The binder covered a largely helical surface that mixed greasy and aromatic side chains with a run of acidic ones and an occasional lysine. This surface belonged to a glutaredoxin from Gammaproteobacteria, one of a family of small proteins that carry out thiol-disulfide chemistry; the sequence used may be a single domain of it. The binder was an antibody Fv, made of a heavy and a light variable domain.

Target sequence: MSDKVKITMYASEYCSYCMAARMLLKKKGVDYDEVLVTDDPALREEMERRSNRTSVPQIFIADQAIGGFDELYELEESGELDRILNQQQDITSN

Starting design: VH: EVQLQQSGAELVKPGASVKLSCTASGFTSLVDSIHWVKQRPEKGLEWIGRIILEFGISKYDPKFQDKATITADTSSNTAYLQLSSLTSEDTAVYYCAGVGTGGMKYWGQGTTLTVSS VL: DIQMTQSPASLSASVGETVTITCRASGNINSALAWYQQKQGKSPQLLVYNANTLADGVPSRFSGSGSGTQYSLKINSLQPEDFGSYYCQHYKFTPLTFGGGTKLEIK

Modelled complex:
Amino acid sequence: MSDKVKITMYASEYCSYCMAARMLLKKKGVDYDEVLVTDDPALREEMERRSNRTSVPQIFIADQAIGGFDELYELEESGELDRILNQQQDITSN
Amino acid sequence: EVQLQQSGAELVKPGASVKLSCTASGFTSLVDSIHWVKQRPEKGLEWIGRIILEFGISKYDPKFQDKATITADTSSNTAYLQLSSLTSEDTAVYYCAGVGTGGMKYWGQGTTLTVSS
Amino acid sequence: DIQMTQSPASLSASVGETVTITCRASGNINSALAWYQQKQGKSPQLLVYNANTLADGVPSRFSGSGSGTQYSLKINSLQPEDFGSYYCQHYKFTPLTFGGGTKLEIK
């Protein structure tokens, strides 16, 4: 039974920050659900509703809005992303 | 086992621009980002910003946003710091530093910039 | 932005003594903290990262501790090569701010 943290990324194919986010998550060896919002007003509206932002990418970890690539990379820089991904820290409990 | 080599000392006039370089050698795959740090006498260390080498994405301390531009050439493993509209406040030693995980593990030797009329 | 308050600003000690340098962050940095040593005329060198992990090649007489907003660097049994300046630095969020530094001098 997997203890994997749920990760969702709203993205488009041609966005450079989306590419950077994909490559970072791939380098970390994690699975994530990618939601392509390209030419899909309903999915773009869903992204905007969940994130309160209009730009791609938008990343969610355990249904918590992380933000875009900059915020994801800050978690990497600080070492917090490894802790979250290894499930050594329950982000829904204190 | 990474070495960072910085360009030589610079003496420049106010109002000019300068471009400093930092070249990585050795096991450069251990370095994900190059950071630039300013040190004035008696002022300690100031973080200017960094570039994520793989993506060419830069981030700056807001107080350097209009002063500094950080770029990189991945084919030569070189990061650059460009400083514009130089004043005497820009006289300092500038370090580059390499980060792979936590903390700035690899440091260049520093480049002395003197801005003098 | 998170500010780092480092103390003391200067410290005199003898070879063989134990000293402690502290840093306080203005907000929780969750152990995303490094310590650096800088000898006069030289580049900084990483001593500790993640608050308490010694960098490779750093003598075990150095140790880091703390969590949240309060952090310390301890140097046991000072050696002549330990005199110089020490800086803390957080890397929780950009900008990655340094403490003001501690100049450690021989008494």

Structures and outcomes alike were computed from models and their interface scores; nothing was measured at the bench. Residues are numbered sequentially along each chain, and binder residues are marked heavy or light. Each step changed the best design so far, called the baseline.

In the starting model, the second heavy loop, CDR-H2, did much of the work. Heavy I52, F55 and I57 lay against a nonpolar patch of target Y17, A20, M23, F69 and Y73. Heavy R50 paired with target E77, heavy K59 with D70, and heavy D32, in CDR-H1, with K27. The light chain met the acidic end: N30 and K92 reached target E80, T94 held E74, and A32 and Y91 touched S78.

The first step combined heavy I52V in CDR-H2 with light N30F in CDR-L1. The pair far underperformed the baseline in silico, so the baseline stayed as it was. Heavy I52 had rested on target F69 and Y73, while light N30 had hydrogen-bonded to E80. The model could not place either replacement reliably, so the new contacts could not be read. Phenylalanine cannot replace asparagine's side-chain hydrogen bond, which may have hurt, but the step did not separate the two changes.

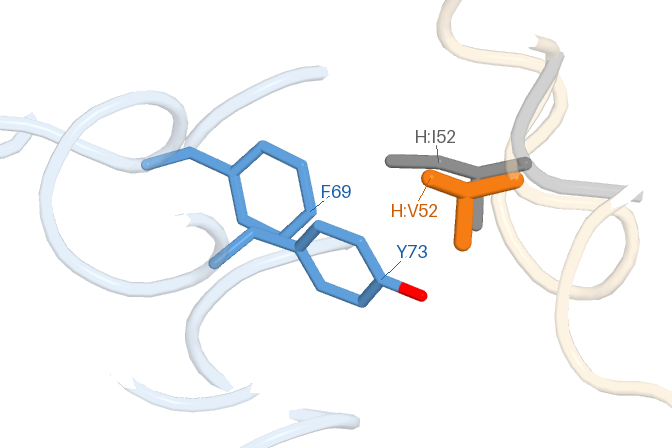
Heavy I52V beside target F69 and Y73, with the old side chain in gray, the new one in orange and the target residues in blue. Throughout, dashed lines are the polar contacts of just the one model drawn; the text goes by what most predictions agree on, which may be fewer bonds.

Next came heavy D32N in CDR-H1 together with light T94I in CDR-L3. This version underperformed the baseline and was set aside. Heavy D32 had formed a salt bridge with target K27, though with the like-charged E76 close by; N32 kept only a hydrogen bond to K27. Light T94 had hydrogen-bonded to E74 through both backbone and side chain, whereas I94 made only slight contact with E74 and E77. Heavy E54 picked up a salt bridge with K27, which evidently did not make up the difference. Both changes gave up polar interactions, a plausible shared reason.

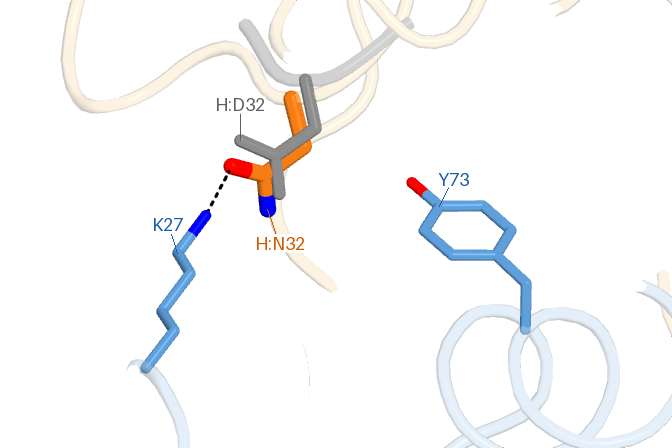
Heavy D32N near target K27 and Y73.

Light T94 was then changed alone, to tyrosine: T94Y. The variant far underperformed the baseline, which was kept. Threonine's two hydrogen bonds to target E74 were the contacts at stake, and the model offered no dependable position for Y94. Since this was a single change, the predicted loss belonged to it. A likely reason is size: a bulky ring took the place of a small side chain that was already well engaged.

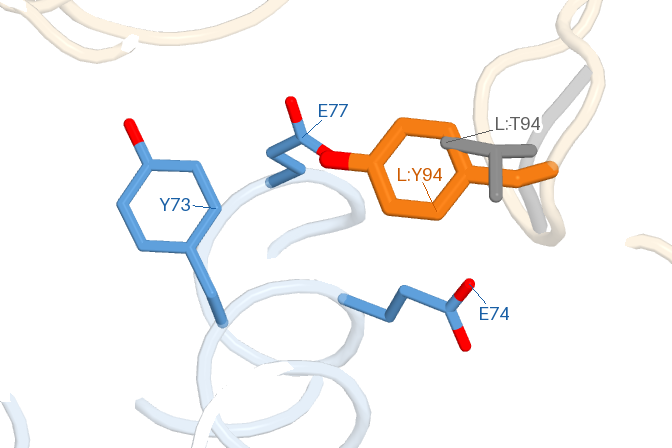
Light T94Y, laid onto the earlier design's pose, with target Y73, E74 and E77.

Heavy R50W and heavy I52V, two neighbors in CDR-H2, were tried together. They far underperformed the baseline, and neither was carried forward. Heavy R50 had packed against target Y73 and formed a salt bridge with E77, while I52 had lain on F69 and Y73. The modelled placement of both new side chains was too uncertain to interpret. Tryptophan is aromatic but uncharged, so losing the positive charge beside an acid may have mattered; the share owed to I52V remained unknown.

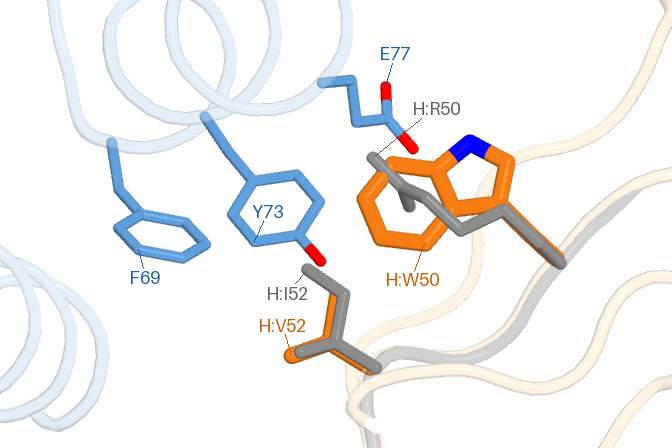
Heavy R50W and I52V, laid onto the earlier design's pose, with target F69, Y73 and E77.

The following step tested light N30F by itself. It far underperformed the baseline, so asparagine remained. N30 had hydrogen-bonded to target E80, and the model again gave F30 no trustworthy position. With no partner to share the blame, N30F was costly in its own right, probably because a large nonpolar ring suited a charged neighborhood poorly.

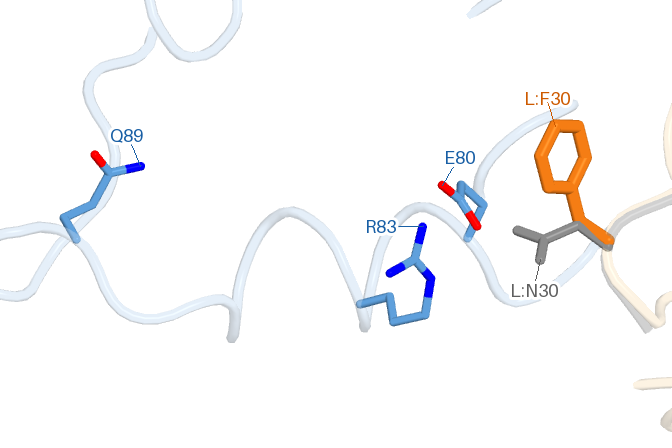
Light N30F with target E80, R83 and Q89.

Also in CDR-L1, light A32V enlarged a small side chain. It outperformed the baseline in silico and became the new baseline. A32 had touched target S78; V32 touched both S78 and E80. Elsewhere, heavy S33 and H35 gained hydrogen bonds to E77 and heavy V99 packed on it, while heavy R50 lost its salt bridge with E77 and light N30 its hydrogen bond to E80. Valine's extra bulk probably filled space that alanine had left, though the wider rearrangement may have contributed.

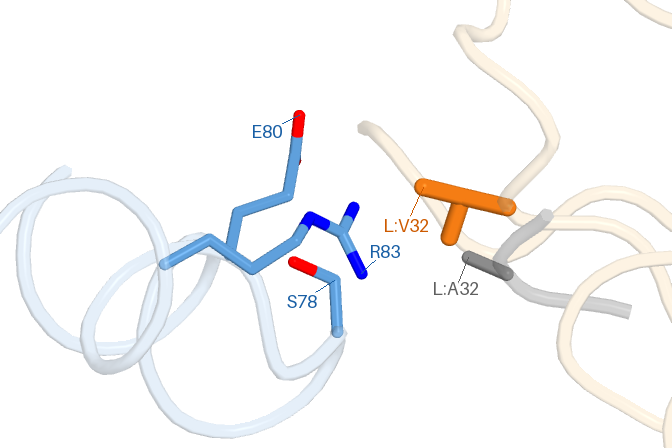
Light A32V with target S78, E80 and R83.

Heavy V31I in CDR-H1 was joined by light F93A in CDR-L3. The pair outperformed the baseline, and both changes were carried forward. Heavy V31 had made no steady contact with the target; I31 packed on M23, K27 and Y73, and its backbone hydrogen-bonded to Y73. Nearby, heavy S29 reached K27, L30 reached M23, and S33 hydrogen-bonded to Y73. Heavy F55 lost its contact with F69, and V99 its contact with E77. Light position 93 made only marginal contact with E74 before and after. The contacts therefore pointed to the larger isoleucine as the likelier source of the gain, but F93A was never tested apart from it.

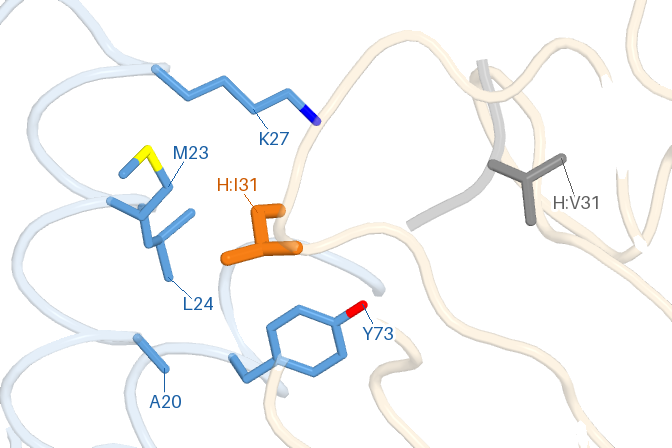
Heavy V31I, with the old binder laid onto the new pose, near target A20, M23, L24, K27 and Y73.

Heavy F55Y, in CDR-H2, added a single hydroxyl to an aromatic ring. The variant far underperformed the baseline and was dropped. F55 had packed on target M19, A20 and M23; Y55 packed on A20, M23 and F69. Heavy E54 gained a salt bridge with K27 and V99 touched E77, but heavy S29 lost K27, and L30 and I31 both lost M23. The hydroxyl's polarity may have fitted this nonpolar patch badly.

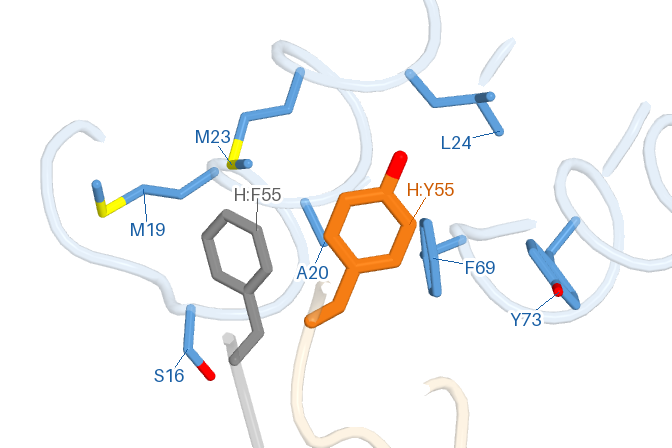
Heavy F55Y with target residues including M19, A20, M23 and F69.

Two polar contact residues were next made greasy at once, by heavy R50L and light T94L. The result far underperformed the baseline, which stood. By this point heavy R50 formed its salt bridge with target D70 and packed on Y73, while light T94 still held E74 by hydrogen bonds and packing. Neither leucine could be positioned with confidence. Leucine can supply neither arginine's charge nor threonine's side-chain hydrogen bond, but the step could not apportion the loss.

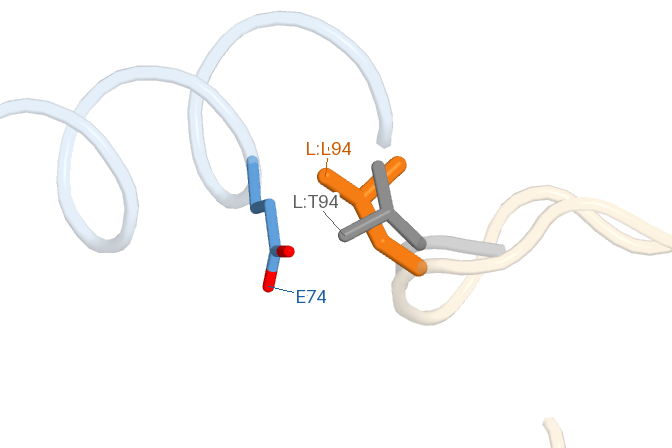
Light T94L, laid onto the earlier design's pose, with target E74.

Heavy F55M and heavy I57M put two flexible methionines into CDR-H2. Together they underperformed the baseline and were not kept. M55 packed on target A20, M23 and F69, where F55 had packed on M19, A20 and M23. M57 touched S16, Y17, A20 and F69, more than I57's Y17 and F69. Heavy E54 and V99 also gained contacts, yet S29, L30 and I31 again lost theirs with K27 and M23, and D32 came near the like-charged E76. More contacts at position 57 did not rescue the design, perhaps because flexible methionine is costlier to hold in place.

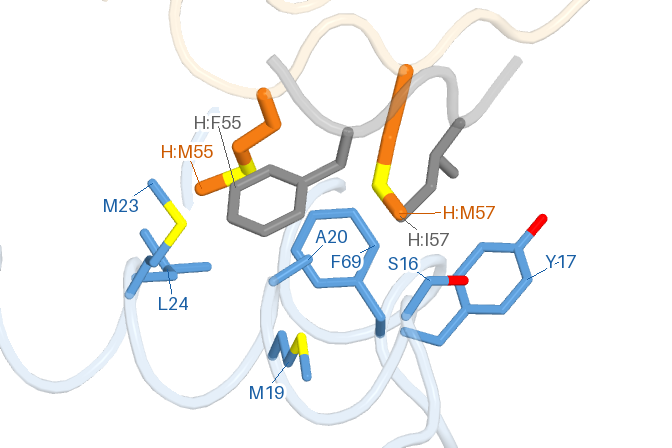
Heavy F55M and I57M with target residues including S16, Y17, A20, M23 and F69.

The light chain then received V32I in CDR-L1 and L96Y in CDR-L3. The pair outperformed the baseline, and the design carrying both became the new one. I32 kept V32's contacts with target S78 and E80. Light L96 had made no steady contact, whereas Y96 both hydrogen-bonded to E77 and packed on it; heavy R50 stopped packing on Y73. Tyrosine's ability to combine a hydrogen bond with aromatic packing offered the simpler explanation, though this step alone did not isolate it.

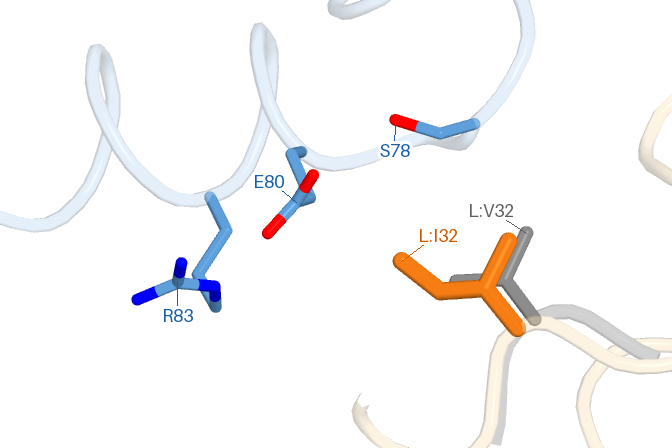
Light V32I with target S78, E80 and R83.

Heavy D32E in CDR-H1 was paired with heavy I57Y in CDR-H2. The pair underperformed the baseline, and the baseline held. E32, like D32 by now, made only slight contact with target Y73. Y57 packed on S16, Y17 and F69 and hydrogen-bonded to S16, both to its side chain and to its backbone. Even so, S29, L30 and I31 lost their contacts with K27 and M23. The bulkier tyrosine may have gained locally by disturbing the neighboring loop.

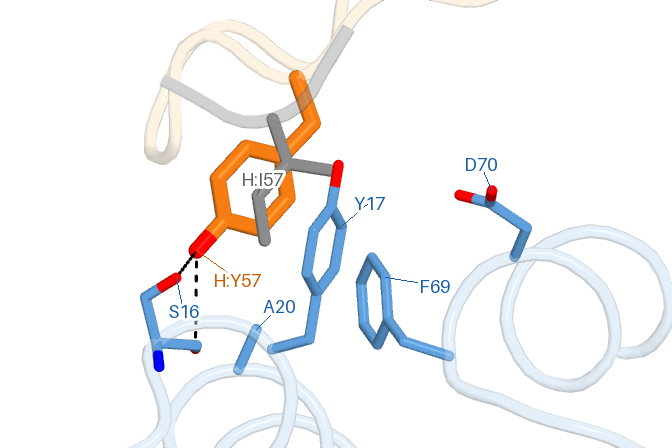
Heavy I57Y with target S16, Y17, A20, F69 and D70.

Light I32V reversed one of the changes already in the baseline. It performed on a par with the baseline, which was left unchanged. V32 packed on target S78 but not on E80. The two side chains are both branched and nonpolar, differing by one carbon, so near equivalence was reasonable. It also suggested that L96Y had brought most of the earlier paired gain.

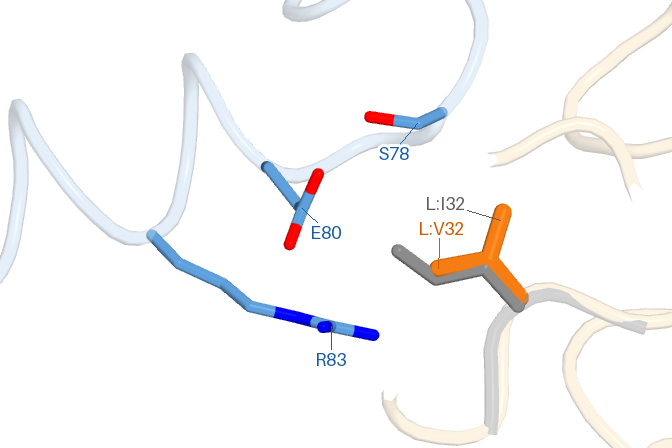
Light I32V with target S78, E80 and R83.

Heavy R50M tested the arginine position on its own. It far underperformed the baseline, and arginine was retained. R50 had formed a salt bridge with target D70, and the model could not settle where M50 belonged. Methionine is long but uncharged, so the likeliest loss was the positive charge.

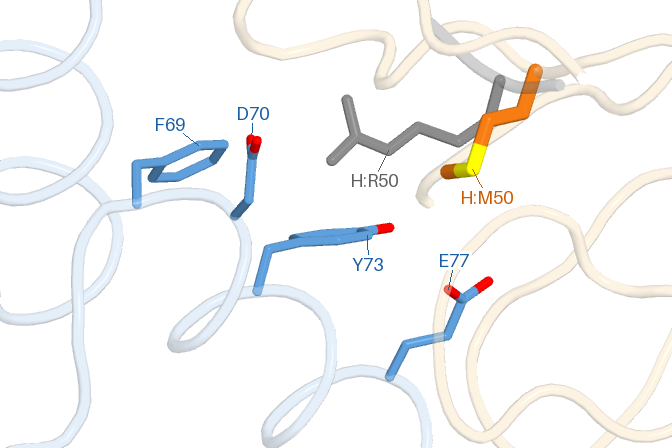
Heavy R50M with target F69, D70, Y73 and E77.

Heavy S33A in CDR-H1 was combined with light I32V. This design matched the baseline closely and did not replace it. S33 had hydrogen-bonded to target Y73 and E77 and packed on Y73; A33 kept only the packing. Light V32 again touched S78 alone. The contacts did not explain why losing two hydrogen bonds carried so little predicted cost.

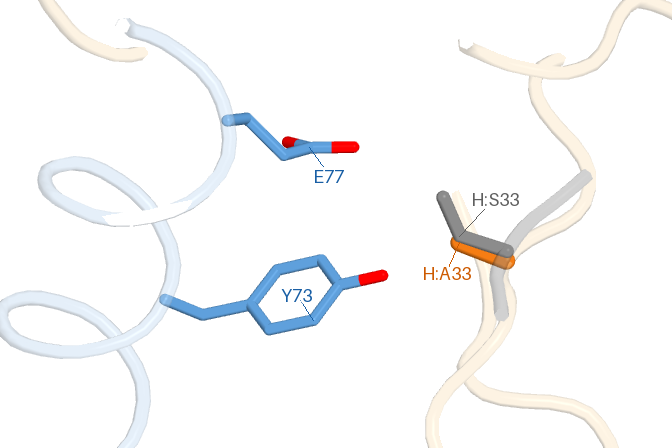
Heavy S33A with target Y73 and E77.

Light I32V returned alongside light Y91F in CDR-L3. The outcome was about level with the baseline, so neither change was adopted. This time V32 touched both S78 and E80, while F91 made fainter contact with S78 than Y91 had. Heavy V99 packed on E77, and the backbone of heavy G102 hydrogen-bonded to the backbone of E77. These small gains and losses may have offset one another.

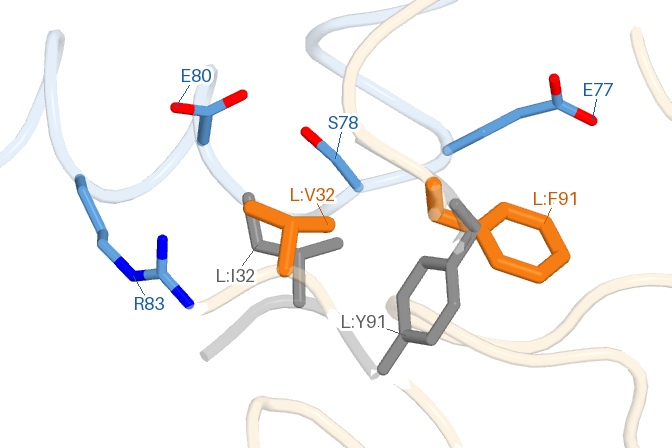
Light I32V and Y91F with target E77, S78, E80 and R83.

Heavy D32E was then made alone. It showed no real difference from the baseline, which remained in place. E32 lightly touched target K27 and Y73, where D32 had lightly touched Y73, and heavy I31 added contacts with A20 and F69. Charge was preserved at a position with little contact, which fits the flat result. It also implied that I57Y had caused most of the loss when the two changes were paired.

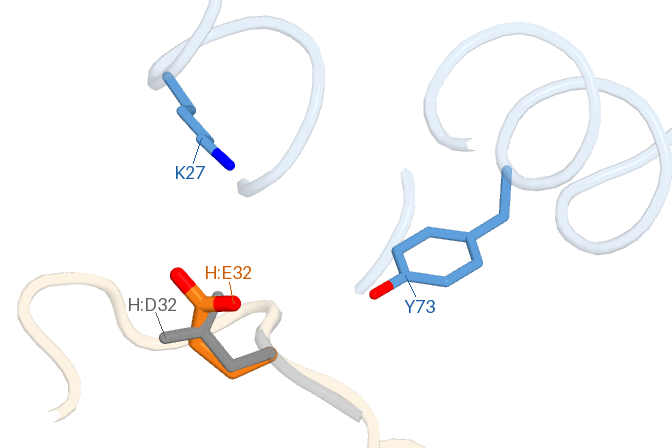
Heavy D32E with target K27 and Y73.

The overall best was the design that combined light A32I, F93A and L96Y with heavy V31I. It far outperformed the starting design in silico, and its modelled interface was confident.

Best design: VH: EVQLQQSGAELVKPGASVKLSCTASGFTSLIDSIHWVKQRPEKGLEWIGRIILEFGISKYDPKFQDKATITADTSSNTAYLQLSSLTSEDTAVYYCAGVGTGGMKYWGQGTTLTVSS VL: DIQMTQSPASLSASVGETVTITCRASGNINSILAWYQQKQGKSPQLLVYNANTLADGVPSRFSGSGSGTQYSLKINSLQPEDFGSYYCQHYKATPYTFGGGTKLEIK

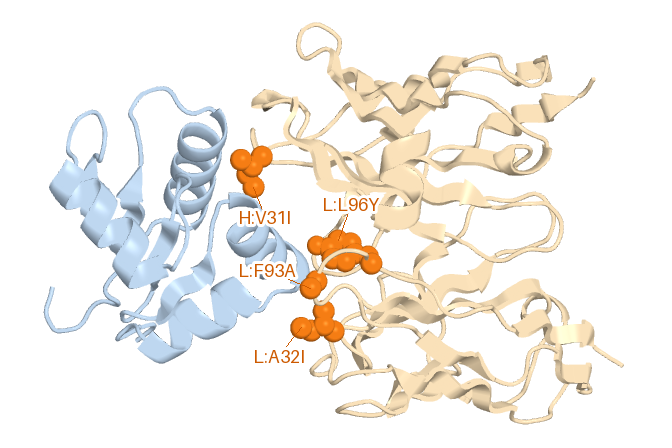
The whole complex, with the target in pale blue, the binder in pale orange and the side chains that differ from the start as orange spheres.

What this target wants from a binder, as far as the predictions show, is a greasy center with charged and polar contacts around it. At the center, they favor heavy F55 against target M19, A20 and M23, and heavy I57 against Y17 and F69. Tyrosine at 55 fared far worse, tyrosine at 57 probably accounted for a loss, and methionine at both together also fell short. In all three cases the neighboring CDR-H1 contacts with K27 and M23 disappeared, so added contacts at one position are a poor guide if the next loop lets go. Heavy I31 appears to help hold that loop in place, although its gain came with light F93A. Heavy I52 is best left alone, but valine there was only tried beside other damaging or untested changes.

Around that center, the predictions favor a positive charge at heavy 50, facing acidic E77 or D70: methionine alone failed badly, as did tryptophan and leucine in company. They favor a small, hydrogen-bonding threonine at light 94 against E74; tyrosine alone was far worse, and isoleucine and leucine did poorly in pairs. Light 96 seems to suit a tyrosine that can both pack on E77 and hydrogen-bond to it. Light 32 wants a branched nonpolar side chain larger than alanine, with valine and isoleucine nearly interchangeable. Light 30 should not be phenylalanine, even though asparagine's own hydrogen bond to E80 proved dispensable in a better design. Heavy 32 tolerates either acid, and heavy S33 and light Y91 look forgiving, though each was tested only alongside light I32V. The main things to avoid are uncharged replacements for heavy R50, bulk at light 94, and polar additions to the greasy center.